# Designing an antibody Fv against ribosomal protein uL18

The target is large ribosomal subunit protein uL18: MRRSSENKNSRRQIRHARVRARVSGTKEKPRLSVFRSLRNITVQLIDDTASKTLCQSGGKEVGKEKVENYSGKCAVAYLAGKKLAEKAKALGVTKAVFDRGGYQYHGRVAALAAGARDGGLEF

The starting Fv, numbered sequentially along each chain, is: VH: EVQLVESGGGLVQPGRSLTLSCGASGFTFSLTSMHWVRQAPGKGLEWVSGILPIIGETGYADSVKGRFIISRDNAKNSLYLHMRSLTAEDTALYYCAKLPPIYSDDSDAFSYWGQGTLVTVSS VL: QSVLTQPPSVSAAPGQKVAISCSGSTSNIGGGGVSWYQQFPGTAPKLLLYDNNKRPSGIPDRFSGSKSGTSATLGITGLQTGDEAVYFCSTQKDGGIVYLFGGGTKLTVL

Predicted complex (target, then binder):
Amino acid sequence: MRRSSENKNSRRQIRHARVRARVSGTKEKPRLSVFRSLRNITVQLIDDTASKTLCQSGGKEVGKEKVENYSGKCAVAYLAGKKLAEKAKALGVTKAVFDRGGYQYHGRVAALAAGARDGGLEF
Amino acid sequence: EVQLVESGGGLVQPGRSLTLSCGASGFTFSLTSMHWVRQAPGKGLEWVSGILPIIGETGYADSVKGRFIISRDNAKNSLYLHMRSLTAEDTALYYCAKLPPIYSDDSDAFSYWGQGTLVTVSS
Amino acid sequence: QSVLTQPPSVSAAPGQKVAISCSGSTSNIGGGGVSWYQQFPGTAPKLLLYDNNKRPSGIPDRFSGSKSGTSATLGITGLQTGDEAVYFCSTQKDGGIVYLFGGGTKLTVL
């Protein structure tokens, strides 16, 4: 009997490949790329024209600070997004194109987007 | 108290344009996914369009793609549907509907609906 | 036509129970949570169930839901004449922004 978690990741990768056909990053407006696991979340700003990661952030880099309206994994995701935006600002990057990685836009993915915007990134 | 109030419906000739509005209150509009759902007389529900908070991603039903444009104005707590090239098949009661805010633990479902605004496309 | 298939109608006597089915595919029901809406004539739809089997505040526990594979079921026990309505299932397509609705099932309580 096939495992549903294996099928979900394969379907996510197929959906992400279709999104990638329409979403590309540049140095001036890099691609904000999200990867979500059961326990963690990571995010990168990518210049696809140079095949280069400009900066990155994740749940491992952020503390357990309380965030208004967010709790648990969503609070971590919010802080990771905000941290990414701070790193982007230090590089002179203020704009990004959001790539939700084939994930549904809710929970941790949406919280990360909110944190990135509150940290100063424009989408 | 959550309120969604649609307006802008009416009688319009085929080929013409119309803009619907939805005024919202009682929730954090800027963090909420907003949608239009329509119901032709005596028929079922048809999802028409949606717009995500923050990143502003939009989606459209195949039947309206290229003719309708969804937009939002967070400063006015307002959702819009700009409809062009209307046909008799667009005749319906148009509902404004919302998902829970992105910080909510609730799963995505249309938790609140307006009462609808009627669009009649007739020669 | 509707991608989510529901029977057009069901009926039962007061006090009895019914099940309303909603059939989809791996790209919709198979990959996401199902919600159900109740609509009385002349009114907007009302959220009845979400995430397959969760009830919003104010919805009695005689309304229940389940999902198996690519199919979902709304169960109603202790039927009342006030339950006469049209019932719609809904889910996301491909985990994205697009939503799908079933064609609706008219419940008659005889």

All structures and outcomes here come from computation, and none has been measured in an experiment.

## CDR-L3, CDR-H2 and CDR-H1

What happens when VL Q92D replaces an amide in CDR-L3 with a shorter, acidic side chain?

Result: The modelled interaction gets stronger, and this variant becomes the running best. VL Asp92 hydrogen-bonds to target Gln104, as the glutamine does. Elsewhere, VH Glu57 gains a salt bridge with target Arg22, and the VL Gly95 backbone gains a hydrogen bond to target Arg100. A negative charge may suit this arginine-rich surface.

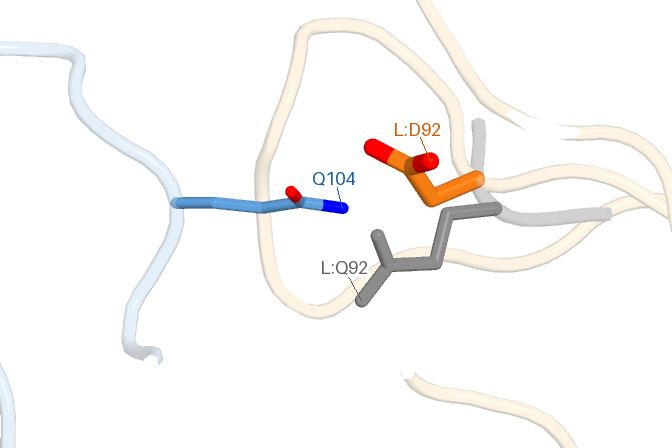
VL Q92D beside target Gln104, with the old side chain gray, the new one orange and the target blue. In every panel, a dashed line is a polar contact in that particular model; some don't hold up in repeat predictions, and the text doesn't count them.

How does VH L52Y, which puts an aromatic ring into CDR-H2, fare?

Result: It comes out far behind in the prediction and is dropped. VH Leu52 rests against target Tyr105, whereas the tyrosine variant cannot be placed with confidence. The ring may be too bulky, but there are no reliable contacts to confirm that.

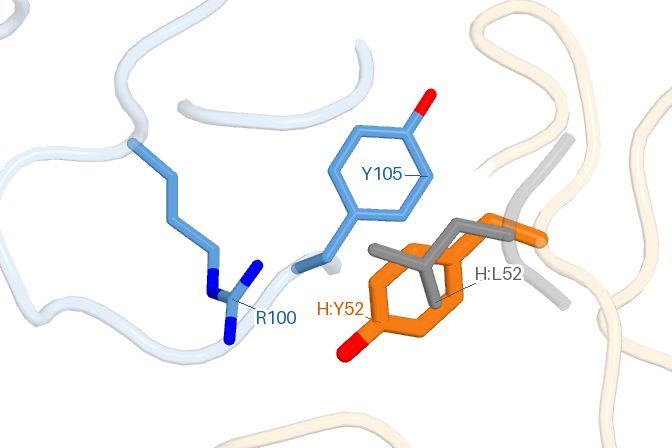
VH L52Y with target Arg100 and Tyr105.

Does it matter if VH S30G removes a small side chain from CDR-H1?

Result: The prediction is about level, so the serine stays. Serine and glycine alike only graze target Arg117, which suggests there is little to lose here.

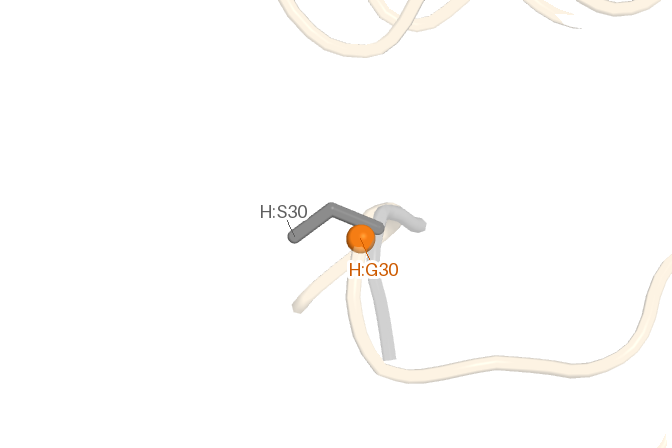
VH S30G, with no target residue near enough to be drawn.

## The VH loops near target His106, Asn69 and Tyr105

What does VH D108P do by exchanging a CDR-H3 acid for proline?

Result: This variant comes out ahead in the prediction and is carried forward. VH Asp108 hydrogen-bonds to target His106, while proline packs against target Gln104 and His106. VH Ile102 gains packing on target Tyr70 and a backbone-to-backbone hydrogen bond with target Gly107. VH Leu31 also reaches target Asn69, although VH Ile54 leaves target Phe123. Proline restricts the backbone and may hold the loop in a shape that fits.

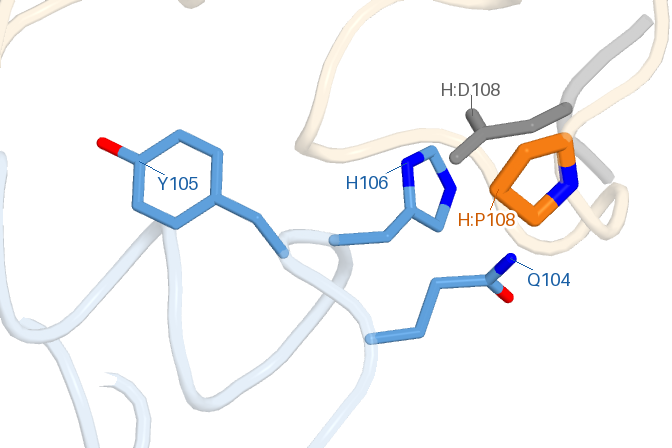
VH D108P with target Gln104, Tyr105 and His106.

What if VH S104D adds a negative charge to the same loop?

Result: The modelled interaction gets weaker, and the serine is retained. Either residue makes a backbone hydrogen bond to target His106, so the contacts do not explain the loss.

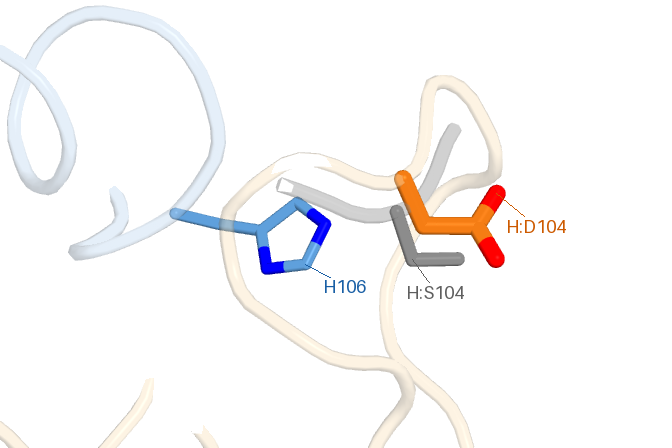
VH S104D beside target His106.

How does a long, basic side chain in CDR-H1, VH S30R, compare?

Result: The modelled interaction hardly changes, and the running best stands. VH Ser30 has no consistent partner at this stage, and arginine only brushes target Asn69. VH Ile54 regains target Phe123, with no clear net benefit.

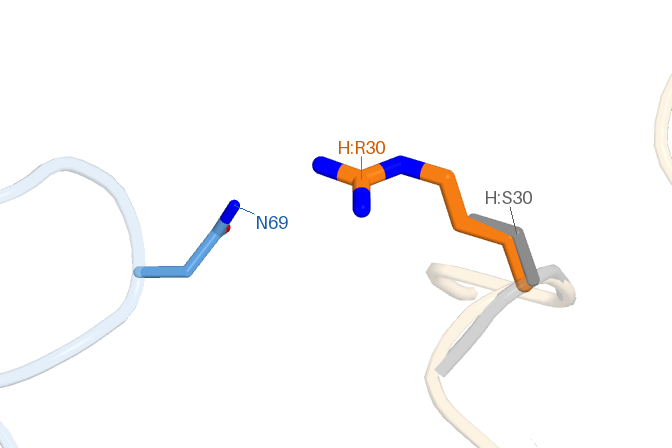
VH S30R beside target Asn69.

And what about arginine in CDR-H2, as VH L52R?

Result: The modelled interaction gets much weaker, so the leucine stays. Arginine keeps the packing on target Tyr105 and hydrogen-bonds to its backbone, but the binder shifts. VH Pro53 loses its packing and hydrogen bond with that tyrosine, and VH Ile54 loses target Ala113. New contacts, from VH Ile102 to target Tyr105 and from VH Tyr103 to target Ser71 and Ala110, apparently cannot compensate. Leucine's compact, nonpolar shape seems to seat CDR-H2 better.

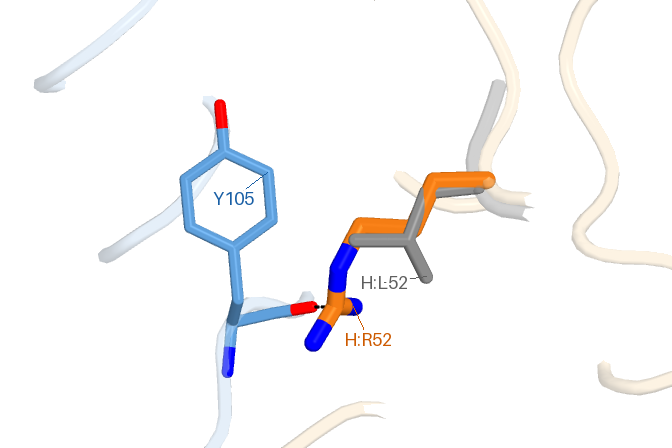
VH L52R beside target Tyr105, with the old binder laid onto the new pose.

## From target Gln104 to the neighbouring helix

What follows when VL D92M trades the CDR-L3 acid for a flexible, nonpolar side chain?

Result: The variant falls far behind in the prediction and is discarded. In the running best, VL Asp92 only skims target Gln104, whereas methionine packs against it. VH Ile54 recovers target Phe123, but VH Leu31 loses target Asn69, and VH Ile102 loses target Tyr70 and Gly107. Since aspartate outperforms both glutamine and methionine, its charge or short reach may matter more than local packing.

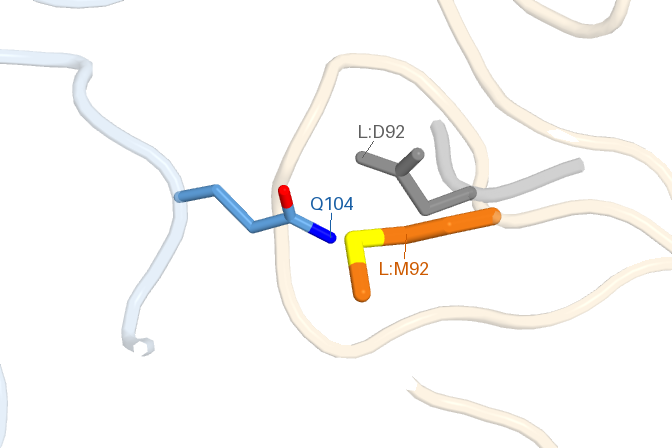
VL D92M beside target Gln104.

What comes of VH P53A + VH I102P, which removes a proline from CDR-H2 and adds one to CDR-H3?

Result: The modelled interaction gets stronger, and both substitutions join the running best. VH Ala53 keeps the backbone hydrogen bond to target Tyr105 but gives up the packing. VH Pro102 lies against target Gly107, Ala110 and Ala111. It loses isoleucine's contact with target Tyr70 and the backbone hydrogen bond with target Gly107.

Around them, VH Tyr103 gains a backbone-to-backbone hydrogen bond with target Ser71, VH Ser30 bonds to target Arg117, and VH Ile54 returns to target Phe123. Meanwhile VH Leu31, Ser104 and Pro108 lose their contacts with target Asn69, His106 and Gln104, respectively. A compact ring plausibly suits a surface of glycine and alanines, but neither substitution can be credited alone.

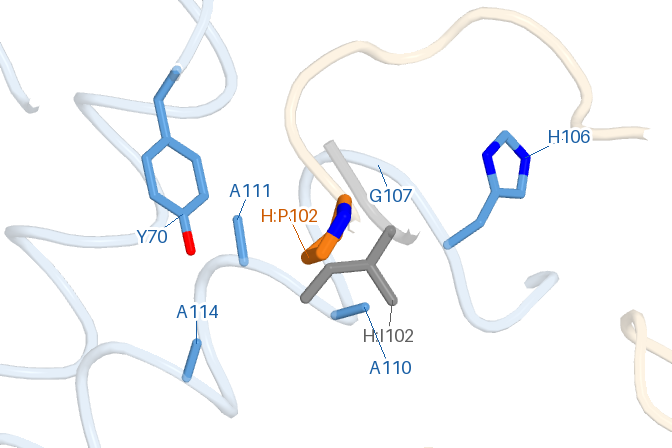
VH I102P with target Tyr70, Gly107, Ala110 and Ala111.

## Around target Tyr70 and Tyr105

How does the Fv respond to VH Y103E + VL Y99T, replacing tyrosines in CDR-H3 and CDR-L3?

Result: It comes out behind in the prediction, and both tyrosines stay. VH Tyr103 lies against target Asn69 and Tyr70 and bonds through its backbone to target Ser71. Glutamate merely grazes target Cys74 and His106. Other contacts rearrange: VH Pro102 loses target Ala111, for example, and VH Asp105 meets target Arg36. Neither residue at VL 99 has a steady target partner, so the lost VH ring is the likelier cause, though the pair cannot establish that.

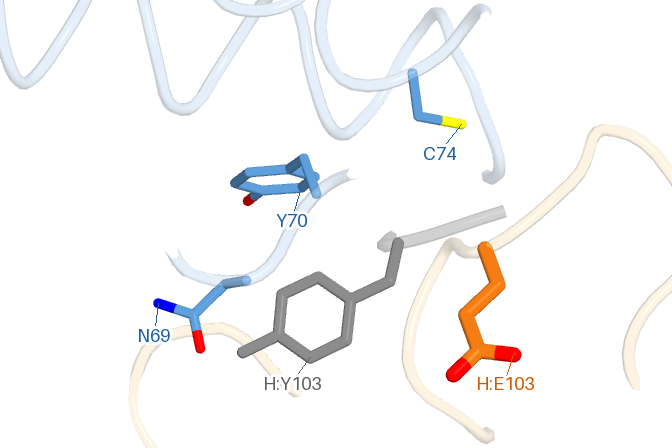
VH Y103E with target Asn69, Tyr70 and Cys74.

What about VH L52D + VH D106E, placing an acid in CDR-H2 and lengthening one in CDR-H3?

Result: A much weaker modelled interaction rules the pair out. VH Asp52 still touches target Tyr105, but VH Ala53 and VL Gly95 lose their backbone hydrogen bonds with that residue, and VH Ser30 loses target Arg117. VH Glu106 only brushes target His106, without aspartate's backbone hydrogen bond. Burying a charge against an aromatic ring may be costly, although either substitution could contribute.

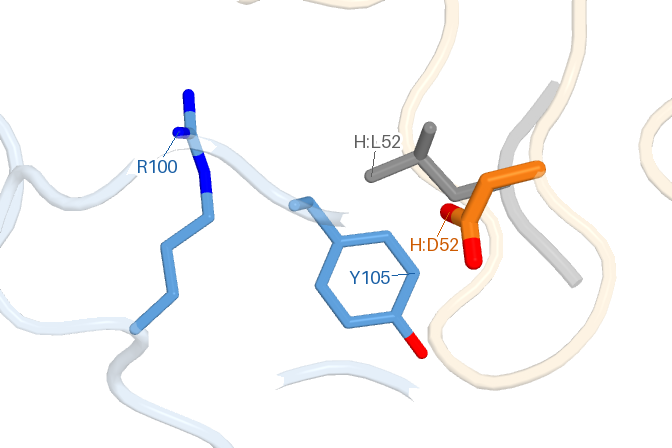
VH L52D with target Arg100 and Tyr105.

Where does VH E57Q + VH P102V land, with a neutral amide in CDR-H2 and a branched side chain in CDR-H3?

Result: It lands behind in the prediction and is not kept. The salt bridges from VH Glu57 to target Arg22 and Arg100 give way to hydrogen bonds with target Arg100 and the target Phe98 backbone. Valine keeps target Ala110 and reaches Tyr70, but leaves Gly107 and Ala111. VH Tyr103 also loses its bonding to target Ser71. Lost charge pairing, a looser loop or both could be responsible.

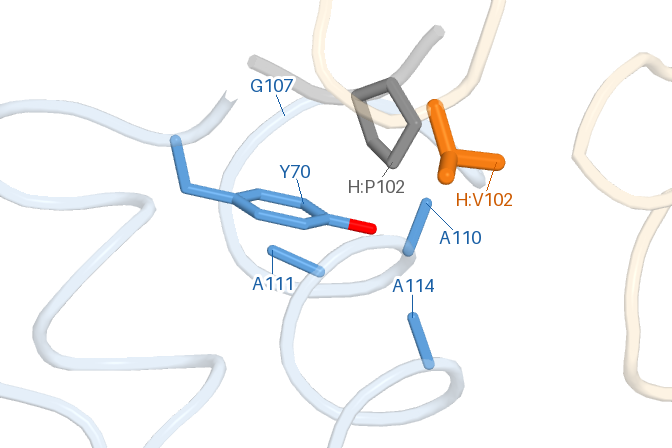
VH P102V with target Tyr70, Gly107, Ala110 and Ala111.

What changes when VH Y103L puts a nonaromatic, hydrophobic residue in CDR-H3?

Result: The modelled interaction weakens, so the tyrosine remains. Leucine scarcely reaches target Asn69 and Cys74, and lacks tyrosine's packing and backbone bonds. A new salt bridge from VH Asp105 to target Arg36 does not appear to make up for this. Together with the glutamate variant, this suggests that the site favors a broad aromatic ring.

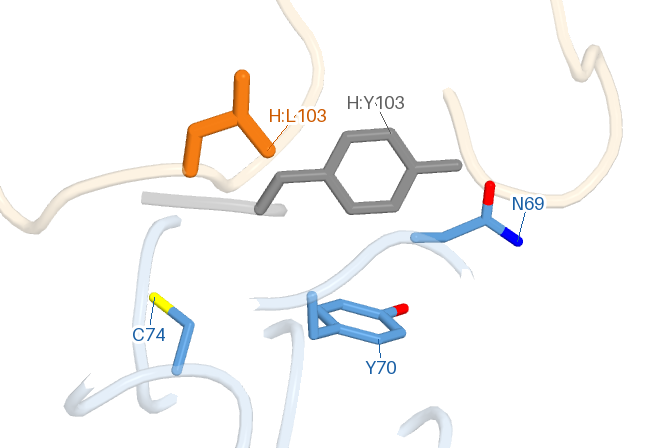
VH Y103L with target Asn69, Tyr70 and Cys74.

## Along the target helix from Arg108 to Arg117

How do the conservative substitutions VH L31I + VH D106E, in CDR-H1 and CDR-H3, fare together?

Result: The prediction is essentially unchanged, and neither is adopted. Like leucine, VH Ile31 lightly touches target Tyr70 and Ala114, though it no longer grazes Arg117. VH Glu106 again loses the backbone bond to target His106. Its tolerance here points to VH L52D as the likelier problem in the earlier pair.

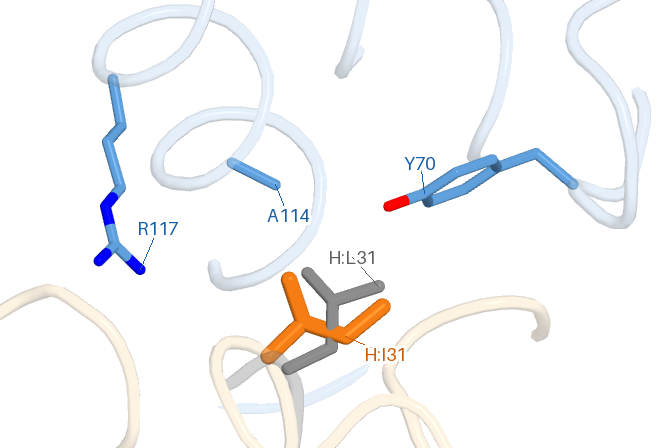
VH L31I with target Tyr70, Ala114 and Arg117.

What is the effect of introducing proline into CDR-H2 with VH I54P?

Result: The variant comes out far behind in the prediction, and isoleucine stays. Both residues pack against target Ala113, Ala114, Arg117 and Phe123, and proline even adds a backbone hydrogen bond to that arginine. However, VH Ser30 loses its bond to target Arg117, and VH Glu57 its salt bridge with target Arg22. Proline may strain the loop, but the local contacts do not explain so large a loss.

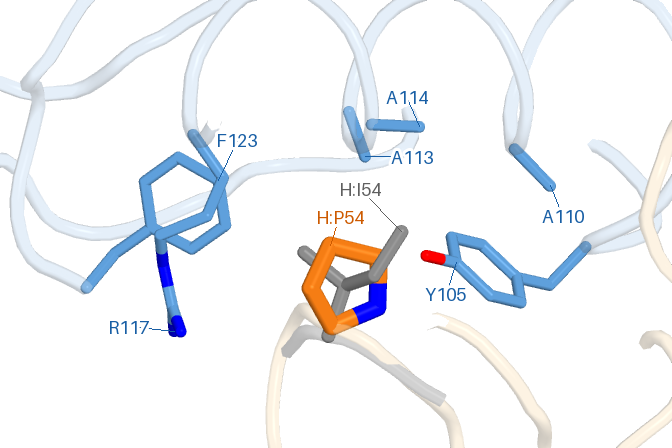
VH I54P with target Ala113, Ala114, Arg117 and Phe123.

What happens when VH D105W swaps a CDR-H3 acid for a large aromatic residue?

Result: The modelled interaction becomes much weaker, and the substitution is dropped. VH Asp105 packs against target Arg108, forms a salt bridge with it and hydrogen-bonds to its backbone. Tryptophan instead lies against target Lys73 and Cys74, while VH Pro102 loses packing on target Gly107 and Ala111. The new surface contact seems a poor exchange for a well-placed charge pair.

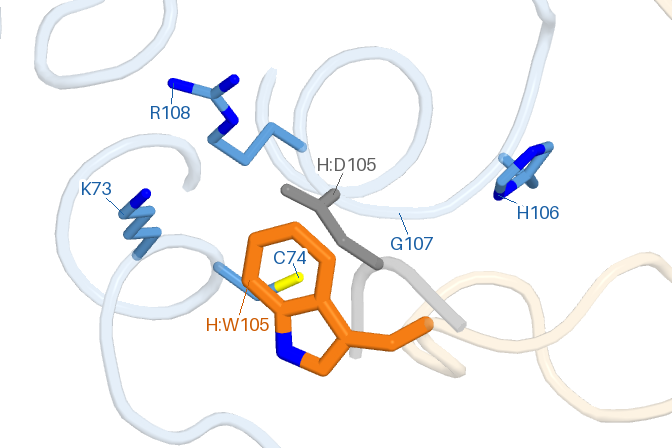
VH D105W with target Lys73, Cys74 and Arg108.

## The whole interface

The overall best design carries VL Q92D + VH P53A + VH I102P + VH D108P and comes out far ahead of the start in the prediction, with a confidently modelled interface.

Its sequence is: VH: EVQLVESGGGLVQPGRSLTLSCGASGFTFSLTSMHWVRQAPGKGLEWVSGILAIIGETGYADSVKGRFIISRDNAKNSLYLHMRSLTAEDTALYYCAKLPPPYSDDSPAFSYWGQGTLVTVSS VL: QSVLTQPPSVSAAPGQKVAISCSGSTSNIGGGGVSWYQQFPGTAPKLLLYDNNKRPSGIPDRFSGSKSGTSATLGITGLQTGDEAVYFCSTDKDGGIVYLFGGGTKLTVL

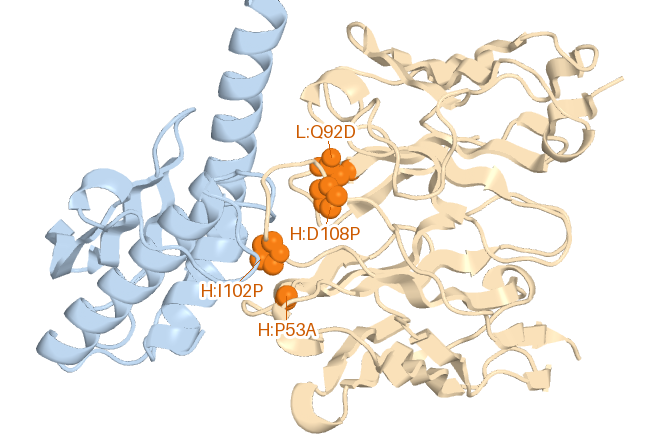
The final complex, with the target pale blue, the binder pale orange and the side chains that differ from the start as orange spheres.

The predictions favor a hydrophobic CDR-H2, with VH Leu52 against target Tyr105, VH Ile54 against the helix and target Phe123, and VH Ile55, which is never varied, against target Phe98, Tyr105 and Phe123. In CDR-H3, they favor aromatic VH Tyr103 beside target Asn69 and Tyr70, and VH Pro108 on target His106. VH Pro102, introduced together with VH Ala53, covers the small residues at the start of the helix.

Acids are favored at particular sites: VH Glu57 facing target Arg22 and Arg100, VH Asp105 facing target Arg108, and VL Asp92 beside target Gln104. VH positions 30, 31 and 106 appear tolerant of the substitutions tried.

The predictions argue against aromatic or charged residues at VH 52, proline at VH 54, aspartate at VH 104, removing the ring at VH 103, and trading the favored acids for hydrophobic bulk. They reward side chains that leave the neighbouring loops well seated, since an extra local contact can still accompany a weaker modelled interaction.